Scientist: The target is a bacterial plasmid maintenance system killer protein.

Target sequence: MIVSFNGKIVKDIWETNSSKSLPKELWIRSKALLTIMHSTSELNDLKIKGESPNIRLHKLKGDRKKYWSVTIKLPWAITFQFRNGEFSQVKIENYHRG

Starting antibody Fv: VH: EVQLVESGAEVKKPGSSVKVSCKASGDADEVLYISWVRQAPGQGLEWMGGIMIVVDHKNYAQKFQGRVTITADESTSTAYMELSSLRSEDTAVYYCARIQFLVRLGRPLIMFMDVWGQGTTVTVSS VL: QSALTQPASVSGSLGQSVTISCTGSSSNIGGGRYVSWYQQHPGKAPNLMIYDTNRASGVSNRFSGSKSGNTASLTISGLQAEDEADYYCSSSPSASNWVFGGGTKLTVL

In silico complex, binder last:
Amino acid sequence: MIVSFNGKIVKDIWETNSSKSLPKELWIRSKALLTIMHSTSELNDLKIKGESPNIRLHKLKGDRKKYWSVTIKLPWAITFQFRNGEFSQVKIENYHRG
Amino acid sequence: EVQLVESGAEVKKPGSSVKVSCKASGDADEVLYISWVRQAPGQGLEWMGGIMIVVDHKNYAQKFQGRVTITADESTSTAYMELSSLRSEDTAVYYCARIQFLVRLGRPLIMFMDVWGQGTTVTVSS
Amino acid sequence: QSALTQPASVSGSLGQSVTISCTGSSSNIGGGRYVSWYQQHPGKAPNLMIYDTNRASGVSNRFSGSKSGNTASLTISGLQAEDEADYYCSSSPSASNWVFGGGTKLTVL
Repeated sequence: MIVSFNGKIVKDIWETNSSKSLPKELWIRSKALLTIMHSTSELNDLKIKGESPNIRLHKLKGDRKKYWSVTIKLPWAITFQFRNGEFSQVKIENYHRG
Repeated sequence: EVQLVESGAEVKKPGSSVKVSCKASGDADEVLYISWVRQAPGQGLEWMGGIMIVVDHKNYAQKFQGRVTITADESTSTAYMELSSLRSEDTAVYYCARIQFLVRLGRPLIMFMDVWGQGTTVTVSS
Repeated sequence: QSALTQPASVSGSLGQSVTISCTGSSSNIGGGRYVSWYQQHPGKAPNLMIYDTNRASGVSNRFSGSKSGNTASLTISGLQAEDEADYYCSSSPSASNWVFGGGTKLTVL
């Protein structure tokens, strides 16, 4: 279940199904991924769907080692913390590894 | 407004497979989550599984795992349900239904089937 | 057996009220999971009537839903002939586990 958001892009997608900053072709896909995250208490529910090349659940490293990522479509991702069945600090960002 | 149109009635022999289609039409600005529910003659409703089309995210009822395959074609907004190794007890009306969401942060998701297809009658007889 | 228990039938007279119960457990209704209600006339697809305590679009205010403990209830007031149908409750305890009640036949006398 999602309990908090970080940033405007994810809030706009969640509340209005739209964003000025996210490419239009990714709006529905982003909402779908957020809905899956909200509907589950198990992180592996995202990992089981990682058969699709569009969903790459992985843990971040370094300064963001408390964060996970799932891919919307490169370079766009959803990042979040996960604890006790809750997704927090959920953010849509333009994410590049490097 | 979303409408769901299912494929036509089917008569099948035991041991064969059936594939039912469900085409969604209407508002393209929404997440499309299609579920499959069957109803044997004189019986209640039984959930089989579903698919969130845009991300190919599938869920199956445990009873049907191994026999049911749910797929979709995003370009046509069409979901498919294929049931294999058919038996006489698989004779039923097969409905597709859109799962809709009412969401609030920090609260469980309210999920419900707000739009239904008219059903596809599948008869399994020797 | 269904994880959600409904009476097999209920009846009421024109203009009266009836209540259809849907009893689950702490793993579904009692655990805070929401209930939805569906009406089905013979030979027709089910129609959504209630999701939690909200009426679906176009549903008469004669229909209302409530929940207490492990039991959800559908109340139909001012019974009309067209209310004669089968009624199903449903709960989704998890994303992969949708459950329907066994159904209740409503007869309008």

Colleague: All structures and binding effects here are model predictions, with no assay behind them.

Scientist: Numbering each chain sequentially, what does heavy-chain L109D do in CDR-H3?

Colleague: Predicted affinity decreases sharply. Leu109 rests against target His38 and Ser39, on a helix, whereas the aspartate variant cannot be placed on the target with confidence. Burying a charge where a hydrophobic side chain sat is probably costly. The starting design remains the baseline.

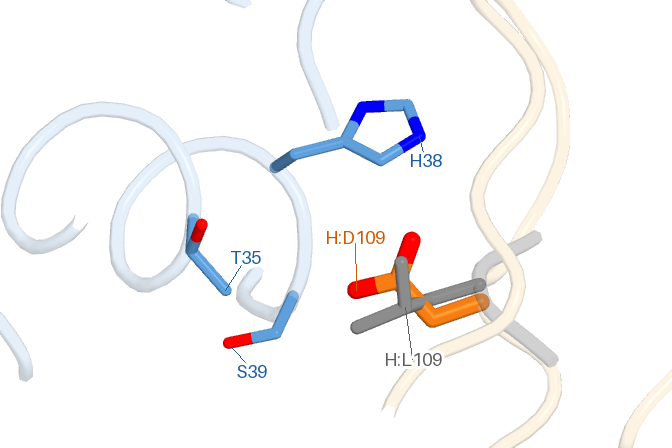
Heavy-chain L109D beside target Thr35, His38 and Ser39, with the old side chain gray, the new one orange and target residues blue. Throughout, dashed lines are the polar contacts of just the one model drawn; some don't hold up in repeat predictions, and the text doesn't count them.

Scientist: What about heavy-chain K58Y in CDR-H2 together with P108M in CDR-H3?

Colleague: The pair is predicted to impair binding and is dropped. Lys58 has no stable contact, and tyrosine only grazes target Lys49 and Gly50. Methionine loses the proline's packing on target Met1. Heavy-chain Leu105 and Gly106 lose their packing and backbone hydrogen bond, respectively, with target Ile2, and heavy-chain Val31 leaves target Lys31. This suggests a disturbed CDR-H3, though neither mutation is isolated.

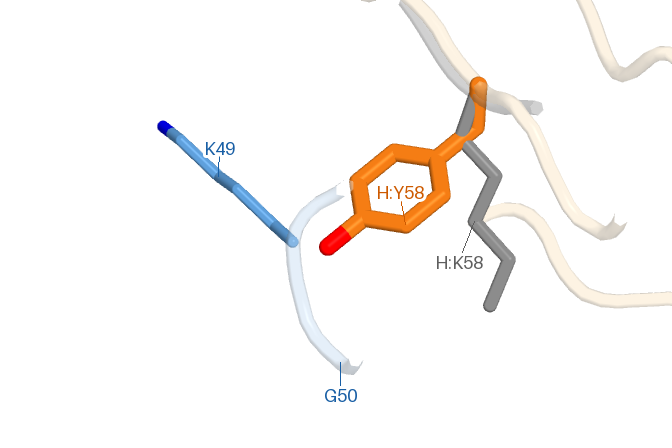
Heavy-chain K58Y with target Lys49 and Gly50.

Scientist: And heavy-chain V31E in CDR-H1 with H57A in CDR-H2?

Colleague: Predicted affinity is about the same, so the baseline stays. Glu31 keeps the valine's contact with target Ala32 and trades Lys31 for Ile28. His57 lies against target Ile36 and Lys49, while alanine scarcely reaches Ile36. Heavy-chain Val54 also loses its backbone hydrogen bond to target Arg29. Either these contacts matter little or the mutations offset each other.

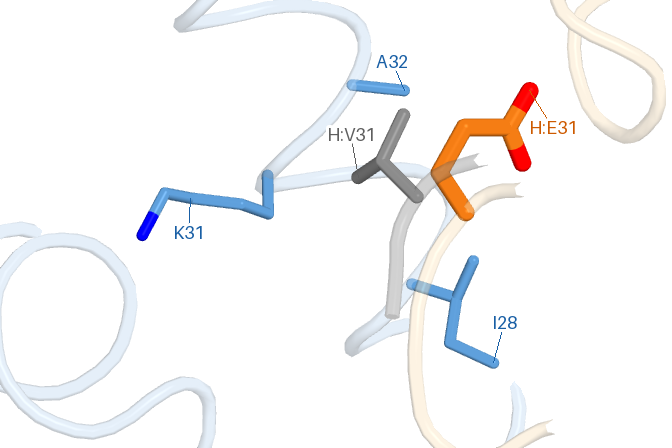
Heavy-chain V31E with target Ile28, Lys31 and Ala32.

Scientist: How does heavy-chain M52R, in CDR-H2, fare?

Colleague: Predicted affinity decreases, so methionine stays. Met52 covers target Ala32, Thr35 and Ile36. Arginine hydrogen-bonds to Thr35 but gives up Ala32. Meanwhile, heavy-chain Val31 loses target Lys31 and Ala32, and heavy-chain Leu32 picks up target Ile28. The new bond probably cannot repay putting a charge on this largely nonpolar helix face.

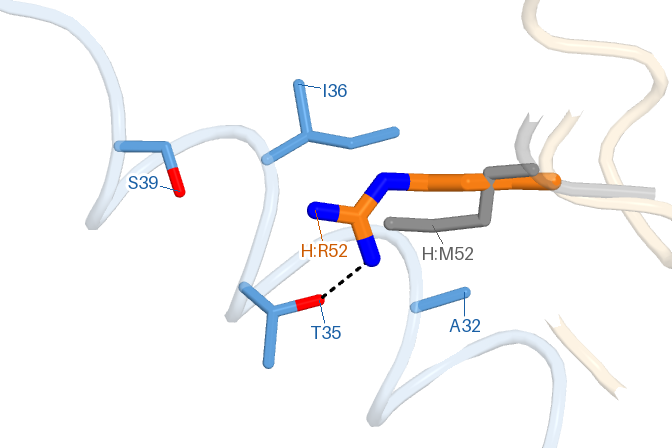
Heavy-chain M52R with target Ala32, Thr35, Ile36 and Ser39.

Scientist: What happens with heavy-chain A28S in CDR-H1 plus K58L in CDR-H2?

Colleague: Predicted binding hardly changes, and neither is kept. Residue 28 only brushes target Ile28 as alanine or serine, and residue 58 makes no lasting contact as lysine or leucine. Both positions seem peripheral.

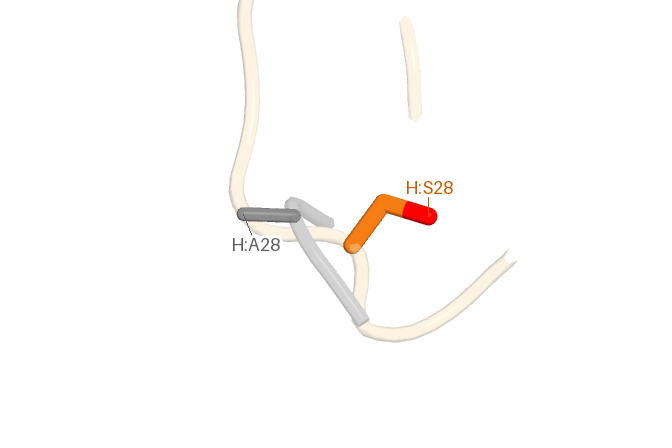
Heavy-chain A28S, with no target residue near enough to be drawn.

Scientist: What does light-chain A95H do in CDR-L3?

Colleague: It leaves predicted affinity essentially level, so the baseline holds. Alanine just reaches target Ser39, while histidine packs against it and forms a hydrogen bond. That bond may merely replace those both groups would make with water.

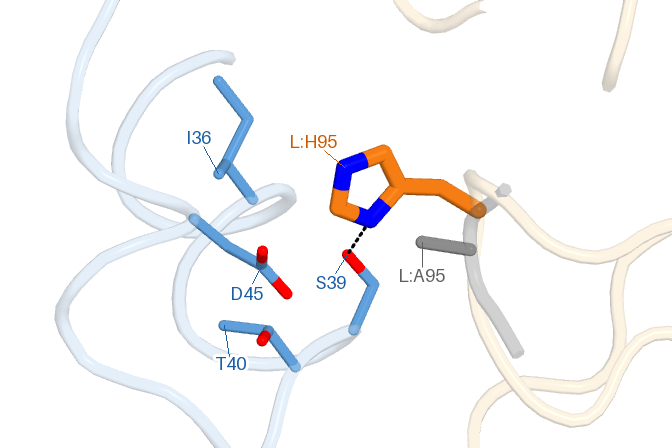
Light-chain A95H with target Ile36, Ser39, Thr40 and Asp45.

Scientist: And heavy-chain P108V, in CDR-H3?

Colleague: It is predicted to impair binding severely and is discarded. Proline sits against target Met1, but the valine variant has no reliable modelled placement, so its contacts are unknown. Since valine is also hydrophobic, the likelier loss is the proline ring, which restricts the backbone and may hold the loop in shape.

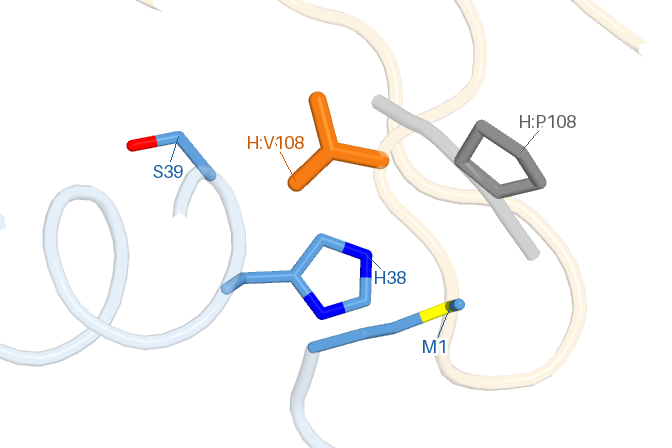
Heavy-chain P108V laid onto the baseline's pose, with target Met1, His38 and Ser39.

Scientist: What about its neighbour, heavy-chain R107L?

Colleague: There is no appreciable change in predicted affinity, and arginine stays. Both residues hydrogen-bond to target His38 through their backbone, which plausibly explains why such different side chains are tolerated.

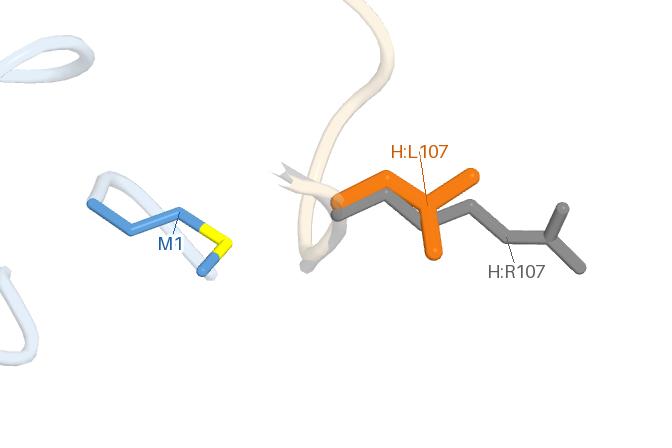
Heavy-chain R107L with target Met1.

Scientist: Back in CDR-L3, how does light-chain A95L compare with the baseline?

Colleague: Predicted affinity increases, and this variant becomes the baseline. Where alanine only skims target Ser39, leucine settles against both Ser39 and Ile36. Histidine also engages Ser39 without a predicted benefit, so the nonpolar contact with Ile36 is the likely difference.

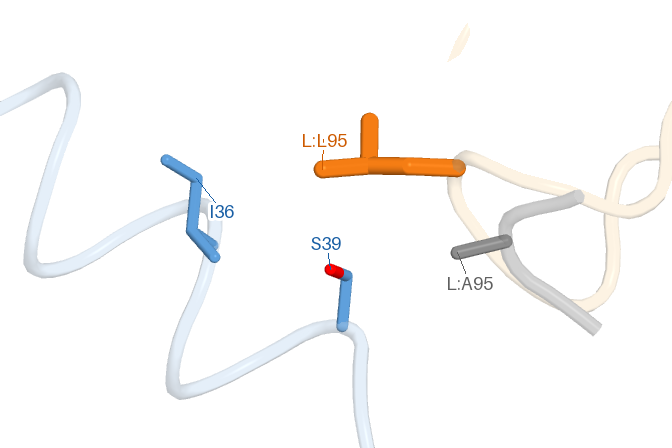
Light-chain A95L with target Ile36 and Ser39.

Scientist: On that baseline, what does heavy-chain V103L do in CDR-H3?

Colleague: It is predicted to improve binding greatly and is carried forward. Valine contacts target Trp14, and leucine keeps that contact while extending to Lys31 and Thr35. The extra carbon probably fills space between these helical residues, burying more surface without adding a polar group.

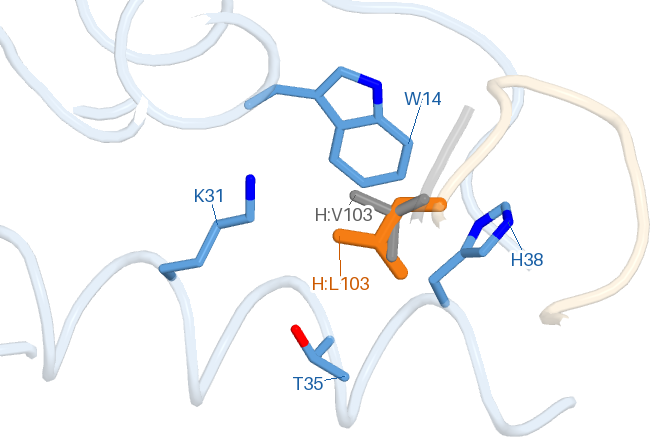
Heavy-chain V103L with target Trp14, Lys31, Thr35 and His38.

Scientist: And heavy-chain G106R, in the same loop?

Colleague: Predicted affinity stays roughly where it is, so glycine remains. Arginine preserves the backbone-to-backbone hydrogen bond with target Ile2 and adds packing on target Val3, to no evident advantage.

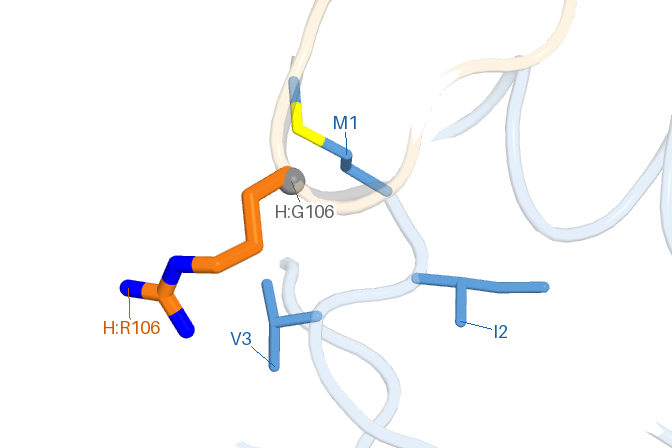
Heavy-chain G106R with target Met1, Ile2 and Val3.

Scientist: What if heavy-chain F101Y and G106L are combined in CDR-H3?

Colleague: Together they decrease predicted affinity, and both are dropped. Tyrosine lies on target Thr35 as phenylalanine does. Leu106 touches target Val3 but lacks the backbone bond to Ile2, while heavy-chain Val31 gains target Ile28. The missing bond could be responsible, but so could the tyrosine's added hydroxyl.

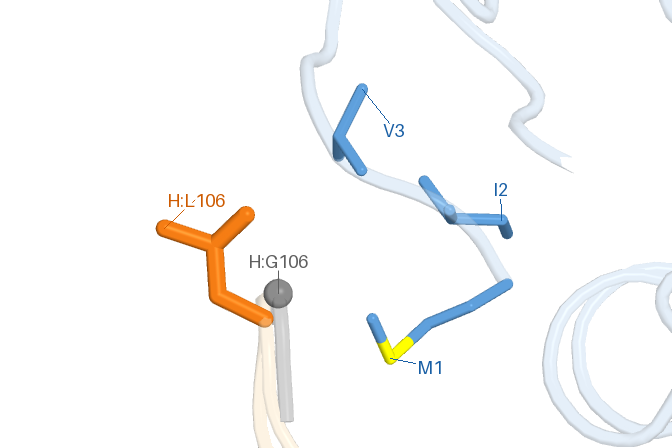
Heavy-chain G106L with target Met1, Ile2 and Val3.

Scientist: How does heavy-chain F101N do on its own?

Colleague: This mutation is predicted to impair binding, so phenylalanine stays. Asparagine replaces the ring's packing on target Thr35 with a hydrogen bond. Elsewhere in the heavy chain, Val31 loses target Lys31 and Ala32, Leu32 gains target Ala32, and Leu103 gains a backbone hydrogen bond to target Trp14. The polar contacts apparently cannot make up for a broad nonpolar surface.

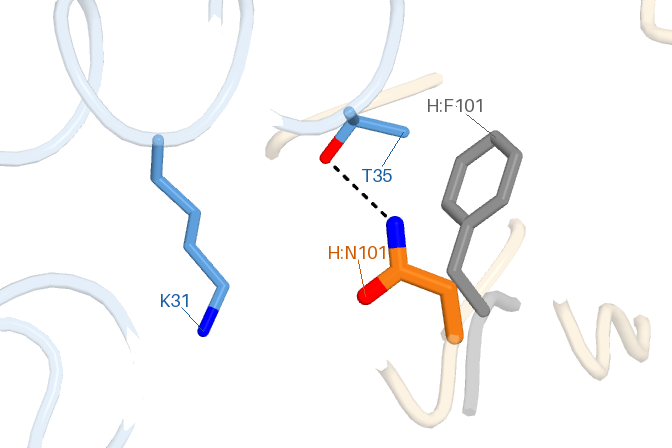
Heavy-chain F101N with target Lys31 and Thr35.

Scientist: What about heavy-chain M52F with I53P, both in CDR-H2?

Colleague: Predicted affinity increases, and both join the baseline. Phenylalanine covers target Ala32, Thr35 and Ile36, as methionine does, and residue 53 has no consistent contact before or after. Heavy-chain Leu32 takes over target Lys31 and Ala32 from heavy-chain Val31. The aromatic ring may fit more snugly, or proline may stiffen the loop, but neither can be credited alone.

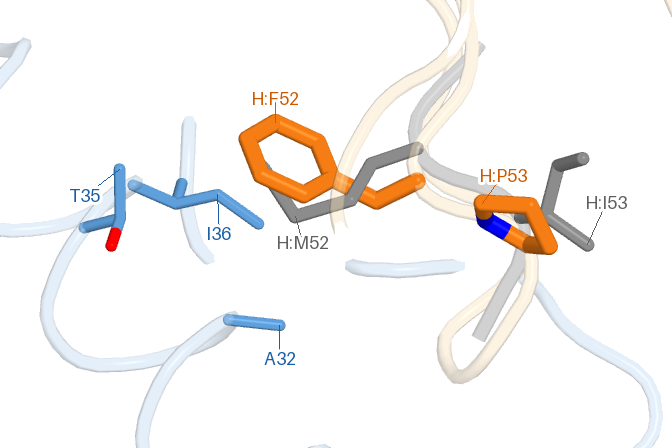
Heavy-chain M52F and I53P with target Ala32, Thr35 and Ile36.

Scientist: And heavy-chain I99V, in CDR-H3?

Colleague: Predicted binding is much the same, and isoleucine is retained. Neither side chain engages the target steadily. Heavy-chain Leu103 regains target Thr35, a contact that seems to come and go.

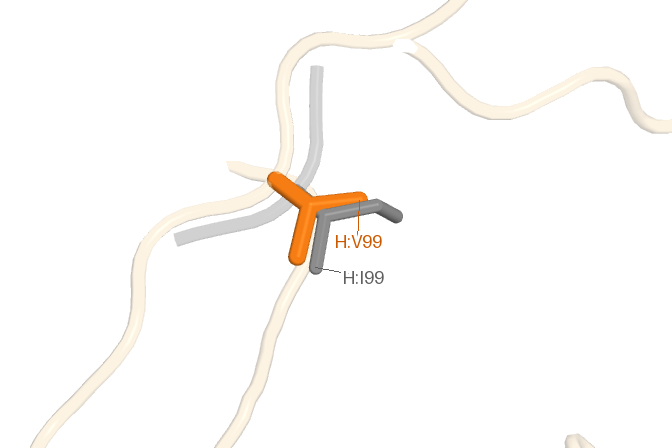
Heavy-chain I99V, with no target residue close enough to show.

Scientist: Which design comes out best overall?

Colleague: The one carrying light-chain A95L and heavy-chain M52F, I53P and V103L. Its predicted affinity is far above that of the start, and its interface is modelled with confidence.

Its sequence: VH: EVQLVESGAEVKKPGSSVKVSCKASGDADEVLYISWVRQAPGQGLEWMGGIFPVVDHKNYAQKFQGRVTITADESTSTAYMELSSLRSEDTAVYYCARIQFLLRLGRPLIMFMDVWGQGTTVTVSS VL: QSALTQPASVSGSLGQSVTISCTGSSSNIGGGRYVSWYQQHPGKAPNLMIYDTNRASGVSNRFSGSKSGNTASLTISGLQAEDEADYYCSSSPSLSNWVFGGGTKLTVL

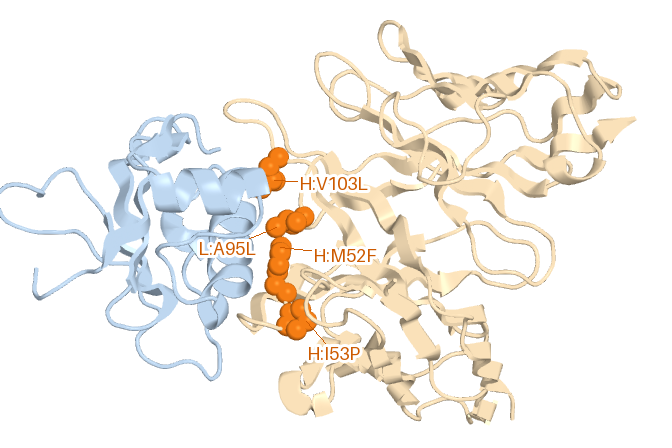
The whole final complex, with the target pale blue, the binder pale orange and side chains that differ from the start as orange spheres.

Scientist: So what does this target want from a binder?

Colleague: The predictions favor nonpolar coverage of its helical surface from Ile28 to Ser39, plus Trp14. In the heavy chain, that means leucine at 103 against target Trp14 and Lys31, phenylalanine at 101 on Thr35, and leucine at 109 on His38 and Ser39. Heavy-chain Phe52, paired with Pro53, covers the middle of that surface alongside Leu32, Val54 and Val55, while light-chain Leu95 reaches target Ser39.

They also favor preserving the shape of CDR-H3. Heavy-chain Pro108 rests on target Met1, and heavy-chain Leu105 lies along target Ile2 to Phe5. The backbone of heavy-chain Gly106 bonds to target Ile2, and those of Arg104 and Arg107 bond to target His38.

Avoid a charge at heavy-chain 52 or 109, a small polar residue at 101, and replacing the proline at 108. An added hydrogen bond to target Thr35 or Ser39 brings no predicted gain in these variants, whereas a longer hydrophobic side chain at heavy-chain 103 or light-chain 95 does.